# A nanobody against a YdhG-like domain, edit by edit

Let's begin with the surface our binder covers. On this YdhG-like domain-containing protein from Nocardioidaceae, strands and loops bring together a hydrophobic patch of tyrosine, methionine, isoleucine and phenylalanine. Beside it runs a glycine-rich loop, which offers mostly backbone.

Here is the target: MSDPVMDYLAGVEPAKRALIEHYYDLVLELFPEAVPGTKYAMACYTLRGKGLVSVMATKAGLSVIPFSGSLNAQVAGDFEVSEGGGSLYCTVERPLPDEAFAELVRLRAAQIG

And here is the starting nanobody: QVQLVESGGGLVQAGGSLRLSCAASGFTVSIYNMGWYRQAPGKQRELVAAISTDISNIYADFVKGRFTISRGNAKNTVYLQMNSLSVEDTAVYYCATIRDLFGAGFEADYWGQGTQVTVSS

Here is the predicted structure of the unmutated complex.
């Protein structure tokens, strides 16, 4: 079976890829049972069959997507969040802190149950 | 005034293809998240595909690689190429602007009137 996260990352510029890999290492640290997969044809980690988190490269940096509109604002501080809350934006130069990312993932995992 | 006008629907045999078009006026499609939704009789309207301003295009899991969303910016138009159609794809297809991907359940701001796609076995 192919790993859709690895497939996606192969096309991502090296600096963004490295940061995304770091965040996904944190996901696996927190939830070793999390599985790489796709939701909406988008590479992500899943937990119990549901989208846990996707981190995607954008032109300006990265978008963090916890598959819920209610979570990003809880951890964003002064990082920009999309109007509906579905995306949190950061960059290689100013990444979302590990503690904020970990809390986001825990919050999403709690929604999943 | 924002308008979205879908076209390209019709009757097609299973295994066939259709290309839907969504002509937009009153705004520029390239600066908005845009999407295609569908509604079969007795079912709720569901996302089919979205084209983002920021990330890669997204597709509902049932699409399974058969459909492709794209933009024609010179014509201010969004397209949905649908291949390998099956009876389960029969629905009214709607174009919409999407306020936020993954926020508020893919809530759309503006809708077209829809175009019927009917797939015969």
């Amino acid at each position: 079976m192919s790993d859709p996260v690895m497939d996606y990352l192969a096309g991502v510029e090296p600096a963004k890829r490295a940061l995304i890999e770091h965040y996904y290492d944190l996901v696996l640290e927190l939830f070793p049972e999390a599985v790489p997969g796709t939701k909406y044809a988008m590479a992500c980690y899943t937990l119990r069959g549901k989208g846990l988190v996707s981190v995607m490269a954008t032109k300006a940096g990265l978008s963090v997507i916890p598959f819920s509109g209610s979570l990003n604002a809880q951890v964003a501080g002064d990082f920009e969040v999309s109007e509906g809350g579905g995306s949190l934006y950061c960059t290689v130069e100013r990444p979302l802190p590990d503690e904020a990312f970990a809390e986001l993932v825990r919050l999403r995992a709690a929604q999943i149950g | 005034q924002v308008q979205l006008v879908e076209s390209g629907g019709g009757l097609v045999q299973a295994g066939g293809s259709l290309r839907l078009s969504c002509a937009a006026s009153g705004f520029t499609v390239s600066i908005y998240n845009m999407g295609w939704y569908r509604q079969a009789p007795g079912k709720q309207r569901e996302l089919v595909a979205a084209i983002s301003t920021d990330i890669s295009n997204i597709y509902a899991d049932f699409v399974k690689g058969r459909f492709t969303i794209s933009r024609g910016n010179a014509k201010n138009t969004v397209y949905l190429q649908m291949n390998s159609l099956s009876v389960e794809d029969t629905a009214v297809y709607y174009c919409a602007t999407i306020r936020d991907l993954f926020g508020a359940g893919f809530e759309a701001d503006y809708w077209g009137q829809g175009t019927q796609v009917t797939v015969s076995s």

All the structures and binding effects I describe come from a predictive model, and none has been measured at the bench. Residues are numbered sequentially along each chain, without an antibody numbering scheme.

At the outset, the binder's CDR2 loop lies against target Y40, A41, M56 and T58. From CDR3, F102 reaches the hydrophobic patch and D100 meets the glycine-rich loop. Each candidate is made from the best design so far, the incumbent, and is judged against it.

## CDR2 and its surroundings

We start with T53S/A104S, which underperforms in silico. Binder T53, in CDR2, has no stable contact to lose, and A104, in CDR3, only grazes target G84. The model cannot place the edited binder reliably, so the contacts offer no explanation. We keep the starting design.

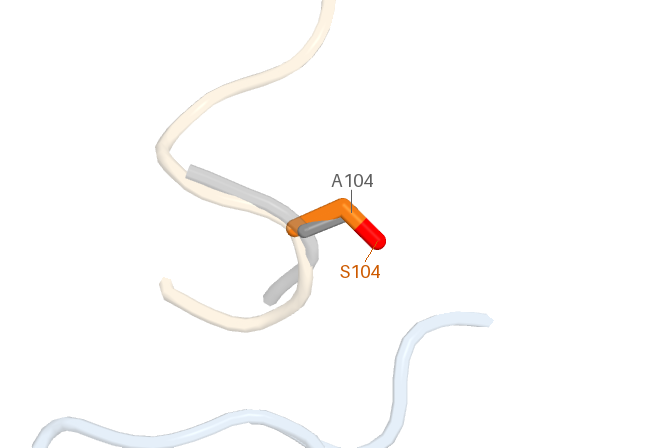
The A104S edit, with no target residue near enough to draw; in all close-ups, old side chains are gray, new ones orange and target residues blue. Dashes in these pictures mark polar contacts in a single prediction; a bond that most other predictions lack is treated as absent in the text.

Next comes S56T, and predicted binding is improved. In CDR2, the serine only brushes target M56, whereas threonine rests against it. The added methyl group plausibly gives the methionine more nonpolar surface to meet. This candidate becomes the incumbent.

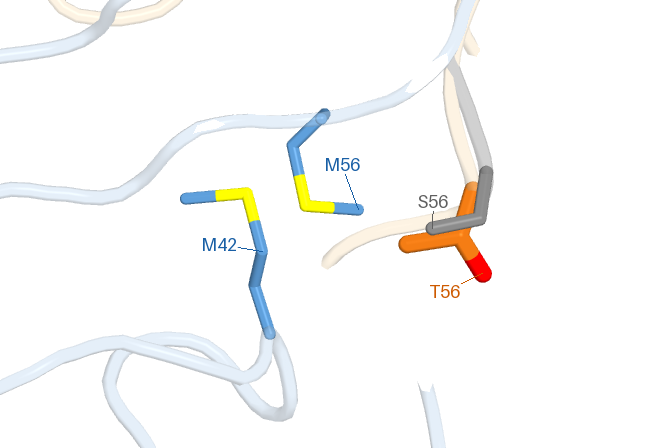
The binder's S56T edit beside target M42 and M56.

The pair I55V/F106V is inferior by the score. In CDR2, I55 sits against target M56, but valine only skims M56, A57 and T58. In CDR3, F106 leans on target Y40, while valine hardly reaches G84. Polar contacts appear elsewhere, including a salt bridge from binder R99 to target E83, yet they apparently fail to compensate. Neither edit is kept.

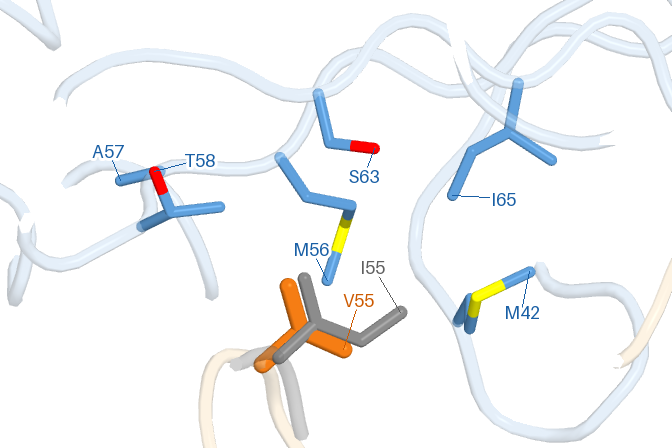
The I55V edit among target M42, M56, A57, T58, S63 and I65.

What about I58S? It is predicted to diminish binding sharply. Binder I58, in CDR2, lies across target Y40 and M42, and with serine there the model finds no dependable arrangement of the complex. My reading is that a small polar side chain cannot cover this aromatic ring and methionine. The isoleucine stays.

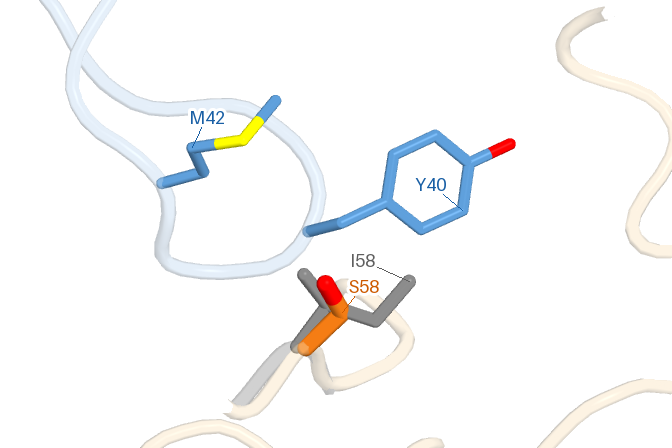
The I58S variant laid onto the earlier design's pose, with target Y40 and M42.

With Y32K/D54E, the candidate outperforms the incumbent in silico. Position 32, in CDR1, makes no lasting target contact as either residue. In CDR2, D54 rests on target T58, while the longer glutamate lightly touches A57, T58 and Y89. Extra reach may help, but such faint contacts explain little, and we cannot divide the credit. Both edits go forward alongside S56T.

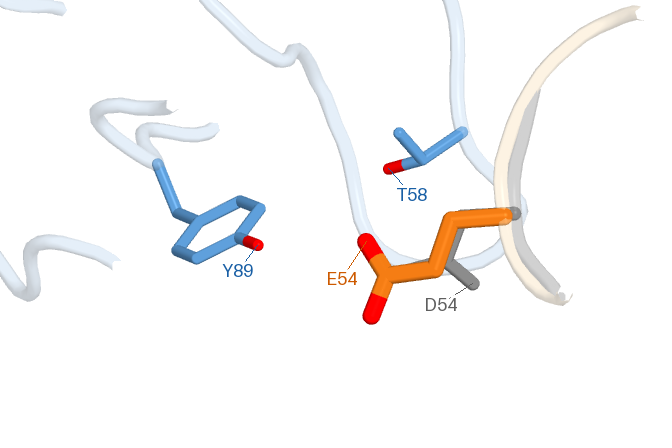
The D54E edit with target T58 and Y89.

## The hydrophobic patch and its borders

Now take A104S alone: predicted binding is essentially unchanged. Where alanine grazes target G84, serine makes a backbone-to-backbone hydrogen bond with it. That bond does not use the new hydroxyl, so it may reflect a small shift of CDR3. An added hydrogen bond need not bring a gain, and the incumbent stands.

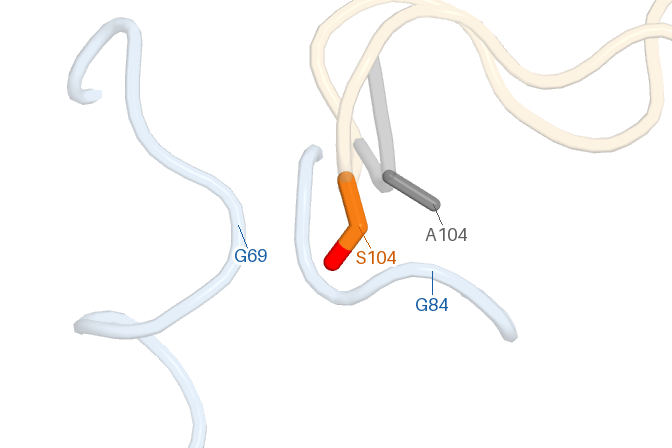
The A104S edit next to target G69 and G84.

The candidate E54S/F102L is far inferior by the score and is dropped. Binder E54 has only glancing contacts, but F102 nestles among target Y40, M42, I65 and F67. After the edits, the binder's placement is uncertain. I suspect leucine cannot fill the space of the aromatic ring, although the paired edit prevents a firm attribution.

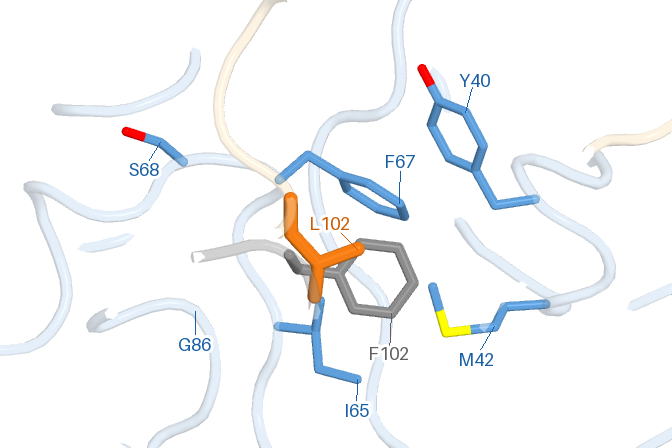
The F102L edit amid target Y40, M42, I65, F67, S68 and G86.

Staying in CDR3, we try G103T/F106I, and predicted binding is greatly reduced. Binder G103 lies just within reach of target G69, G84 and G86, and F106 rests on Y40. No reliable complex emerges for the variant. A branched threonine may crowd those glycines or restrict the binder's loop, and the lost ring could also contribute. We keep neither edit.

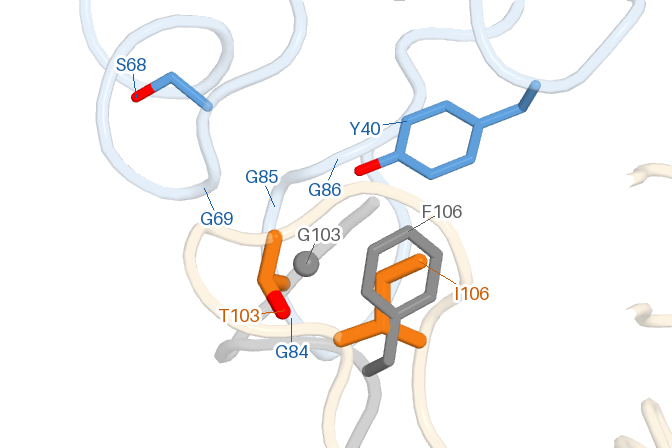
The G103T/F106I edits with target Y40, S68, G69 and G84 to G86.

Y59R/D100N underperforms badly in silico. In CDR2, arginine keeps the tyrosine's backbone hydrogen bond to target Y40 and its packing on A41, and adds a backbone bond to A41. The larger change is in CDR3. There D100 hydrogen-bonds to target S82 and the backbone of G84, G85 and G86, whereas asparagine merely brushes G69 and G84. A carboxylate suits a loop lined with backbone NH groups, so losing that network is the likelier cause, despite new contacts from binder E54 and I55. The incumbent remains.

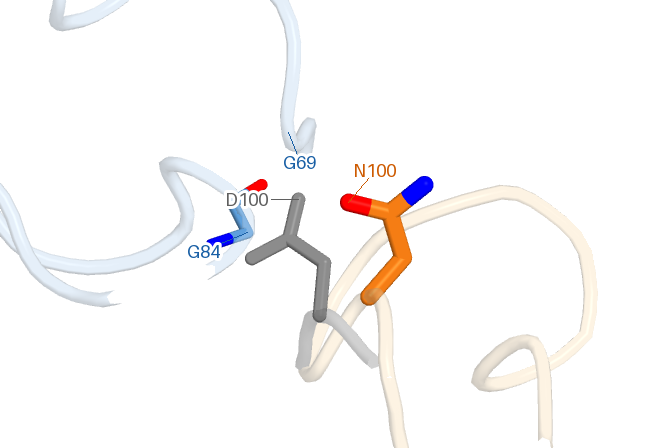
The D100N edit near target G69 and G84, with the old binder laid onto the new pose.

Back in CDR2, E54H/I55T is predicted to diminish binding severely, and is discarded. Beforehand, E54 skims target A57, T58 and Y89, and I55 presses on M56; afterwards, the model cannot settle on a pose. Both candidates that replace I55 so far fare worse, suggesting that target M56 favors a sizeable nonpolar partner, though each carries a second edit.

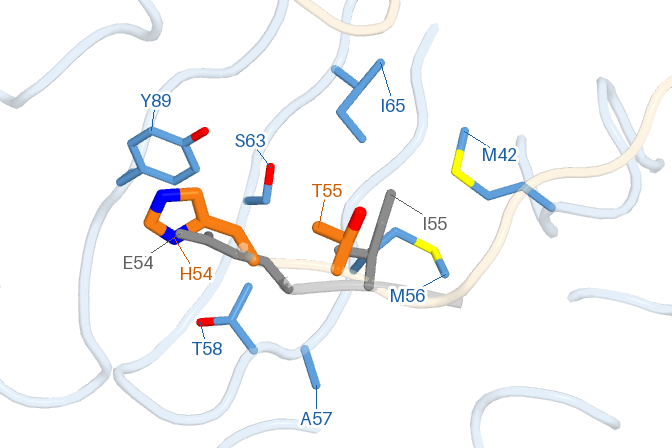
The E54H/I55T edits with target residues including M56, A57, T58 and Y89.

## CDR3 along the glycine-rich loop

With F106R, predicted binding is about the same. The phenylalanine's contact with target Y40 disappears, and arginine finds no steady partner. Binder A104 gains a backbone hydrogen bond to target G84, while binder F102 loses its packing on F67. These changes may offset one another. The edit is not adopted, but it suggests that the ring at 106 is dispensable.

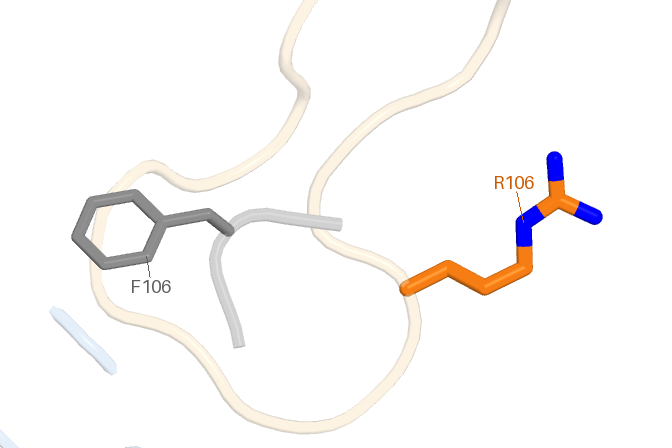
The F106R edit, with the old binder laid onto the new pose and no target residue near enough to draw.

Put two familiar edits together, A104S/F106R, and the candidate is superior by the score. In place of alanine's faint touch, S104 packs against target G69 and forms the backbone bond with G84. R106 again gives up target Y40 without finding a replacement. Elsewhere, binder R99 gains a salt bridge to target E83, and F102 a backbone bond to target G69. Each edit alone is neutral on this same incumbent, so the gain belongs to the combination, perhaps because it seats CDR3 more closely. This is our new incumbent.

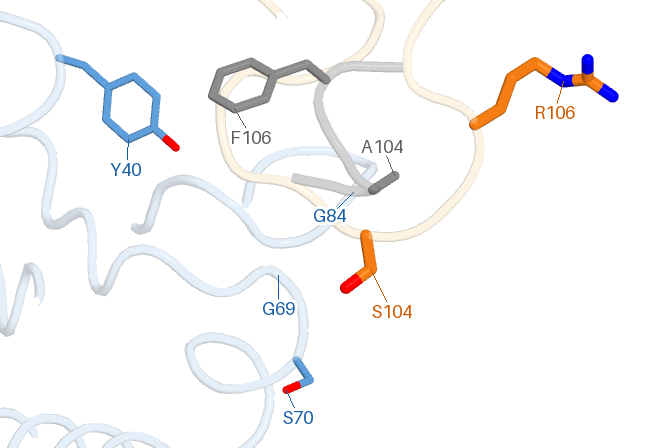
The A104S/F106R edits with target Y40, G69, S70 and G84.

For Y59F/D100Y, predicted binding is strongly reduced. At binder position 59, phenylalanine retains the packing on target A41 and the backbone bond to Y40, but loses the bond to A41. At 100, tyrosine lies against target E83 and G84 with none of the aspartate's hydrogen bonds. Packing seems a poor substitute for that network, and we set the pair aside.

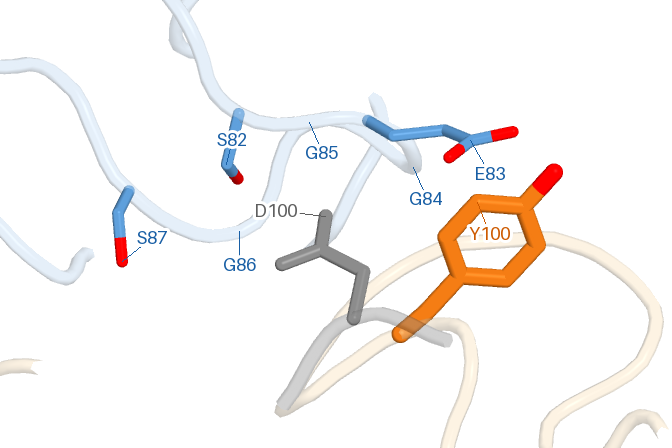
The D100Y edit against the target loop from S82 to S87.

## Target Y89 and the loop before it

The candidate E54D/D109N underperforms in silico. In the incumbent, binder E54 now both hydrogen-bonds to target Y89 and packs against it; the shorter aspartate falls back onto T58. Position 109, in CDR3, has no persistent contact either way. Binder F102 also gains packing on target G86 but loses its backbone bond to G69. The result fits a benefit from glutamate's reach without isolating it, and neither edit is retained.

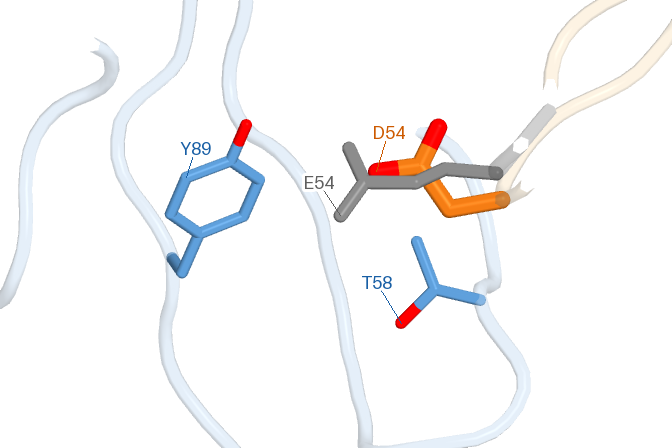
The E54D edit with target T58 and Y89.

D100W, a single edit, is far inferior by the score. Tryptophan rests on target E83 and G84, and the hydrogen bonds to S82 and the glycine backbone vanish. Here position 100 alone is responsible, which supports the inference that this loop favors a compact hydrogen-bond acceptor over a broad ring. Aspartate stays.

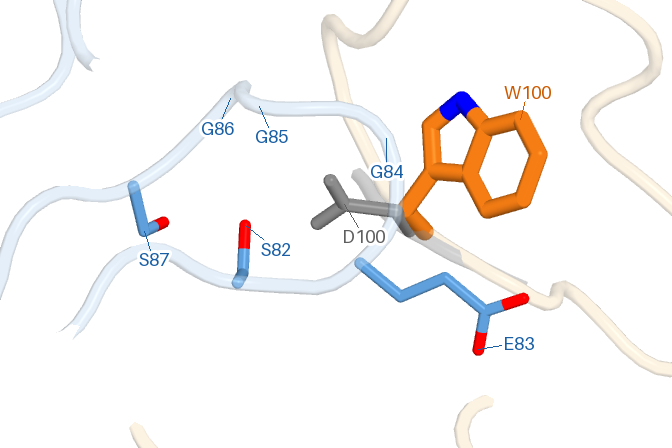
The D100W edit beside target S82, E83, G84, G85, G86 and S87.

Then E54S/D100R is predicted to diminish binding by a wide margin. It replaces both the glutamate bonded to target Y89 and the aspartate bonded to the glycine-rich loop, and no trustworthy pose results. Arginine is long, positive and a hydrogen-bond donor, so it is probably ill suited to the aspartate's site, though the serine may share the blame. The incumbent holds.

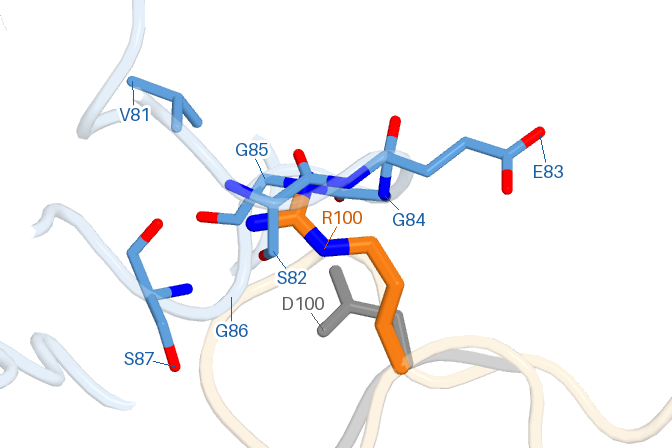
The D100R edit with target V81 to S87, the variant laid onto the earlier design's pose.

With G103S, the candidate underperforms heavily in silico and is rejected. The binder's glycine lightly touches target G69, G84 and G86, while serine packs against G84. Closer contact evidently brings no benefit here. As with threonine earlier, there may be too little room for a side chain, or CDR3 may need a backbone shape that glycine adopts most easily.

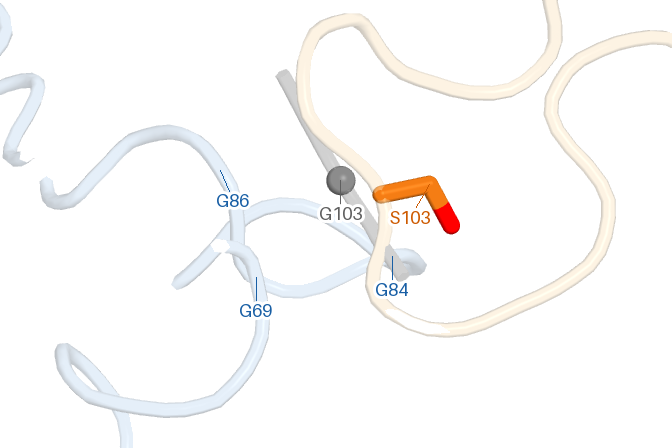
The G103S edit among target G69, G84 and G86.

## The whole interface

The best design carries Y32K/D54E/S56T/A104S/F106R. It is far superior to the start by the score, and its interface is predicted with confidence.

Here is its sequence: QVQLVESGGGLVQAGGSLRLSCAASGFTVSIKNMGWYRQAPGKQRELVAAISTEITNIYADFVKGRFTISRGNAKNTVYLQMNSLSVEDTAVYYCATIRDLFGSGREADYWGQGTQVTVSS

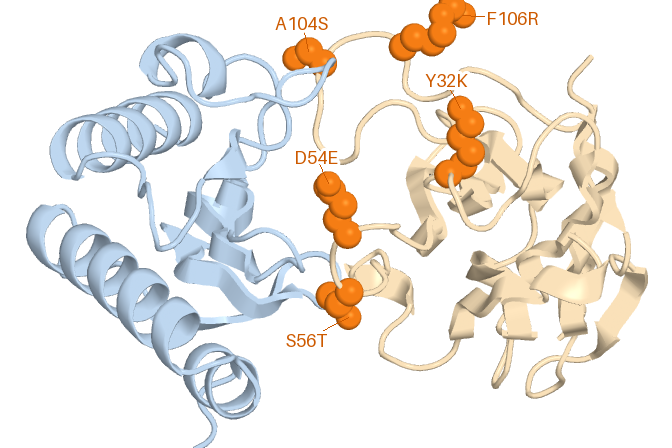
The final complex, with the target pale blue, the binder pale orange and side chains that differ from the start as orange spheres.

So what does this target want? At its glycine-rich loop, the predictions favor an aspartate at binder position 100, bonded to target S82 and the backbone of G84 to G86, and a glycine at binder position 103. On its hydrophobic patch, they favor substantial nonpolar side chains: binder I58 on target Y40 and M42, I55 on M56, and F102 among Y40, M42, I65 and F67. Of those three, only I58 is tested alone.

Around this core, binder Y59 pairs with the backbone of target Y40 and A41, while binder D61 and R99 form salt bridges with target K39 and E83. The predictions also favor serine at 104 together with arginine at 106, and probably a glutamate at 54 that can reach target Y89. Threonine at binder position 56 helps when introduced, although its packing is not among the final design's firm contacts.

What they advise against is shrinking the hydrophobic anchors or making them polar, adding a side chain at 103, and exchanging the carboxylate at 100 for an amide, an aromatic ring or a positive charge.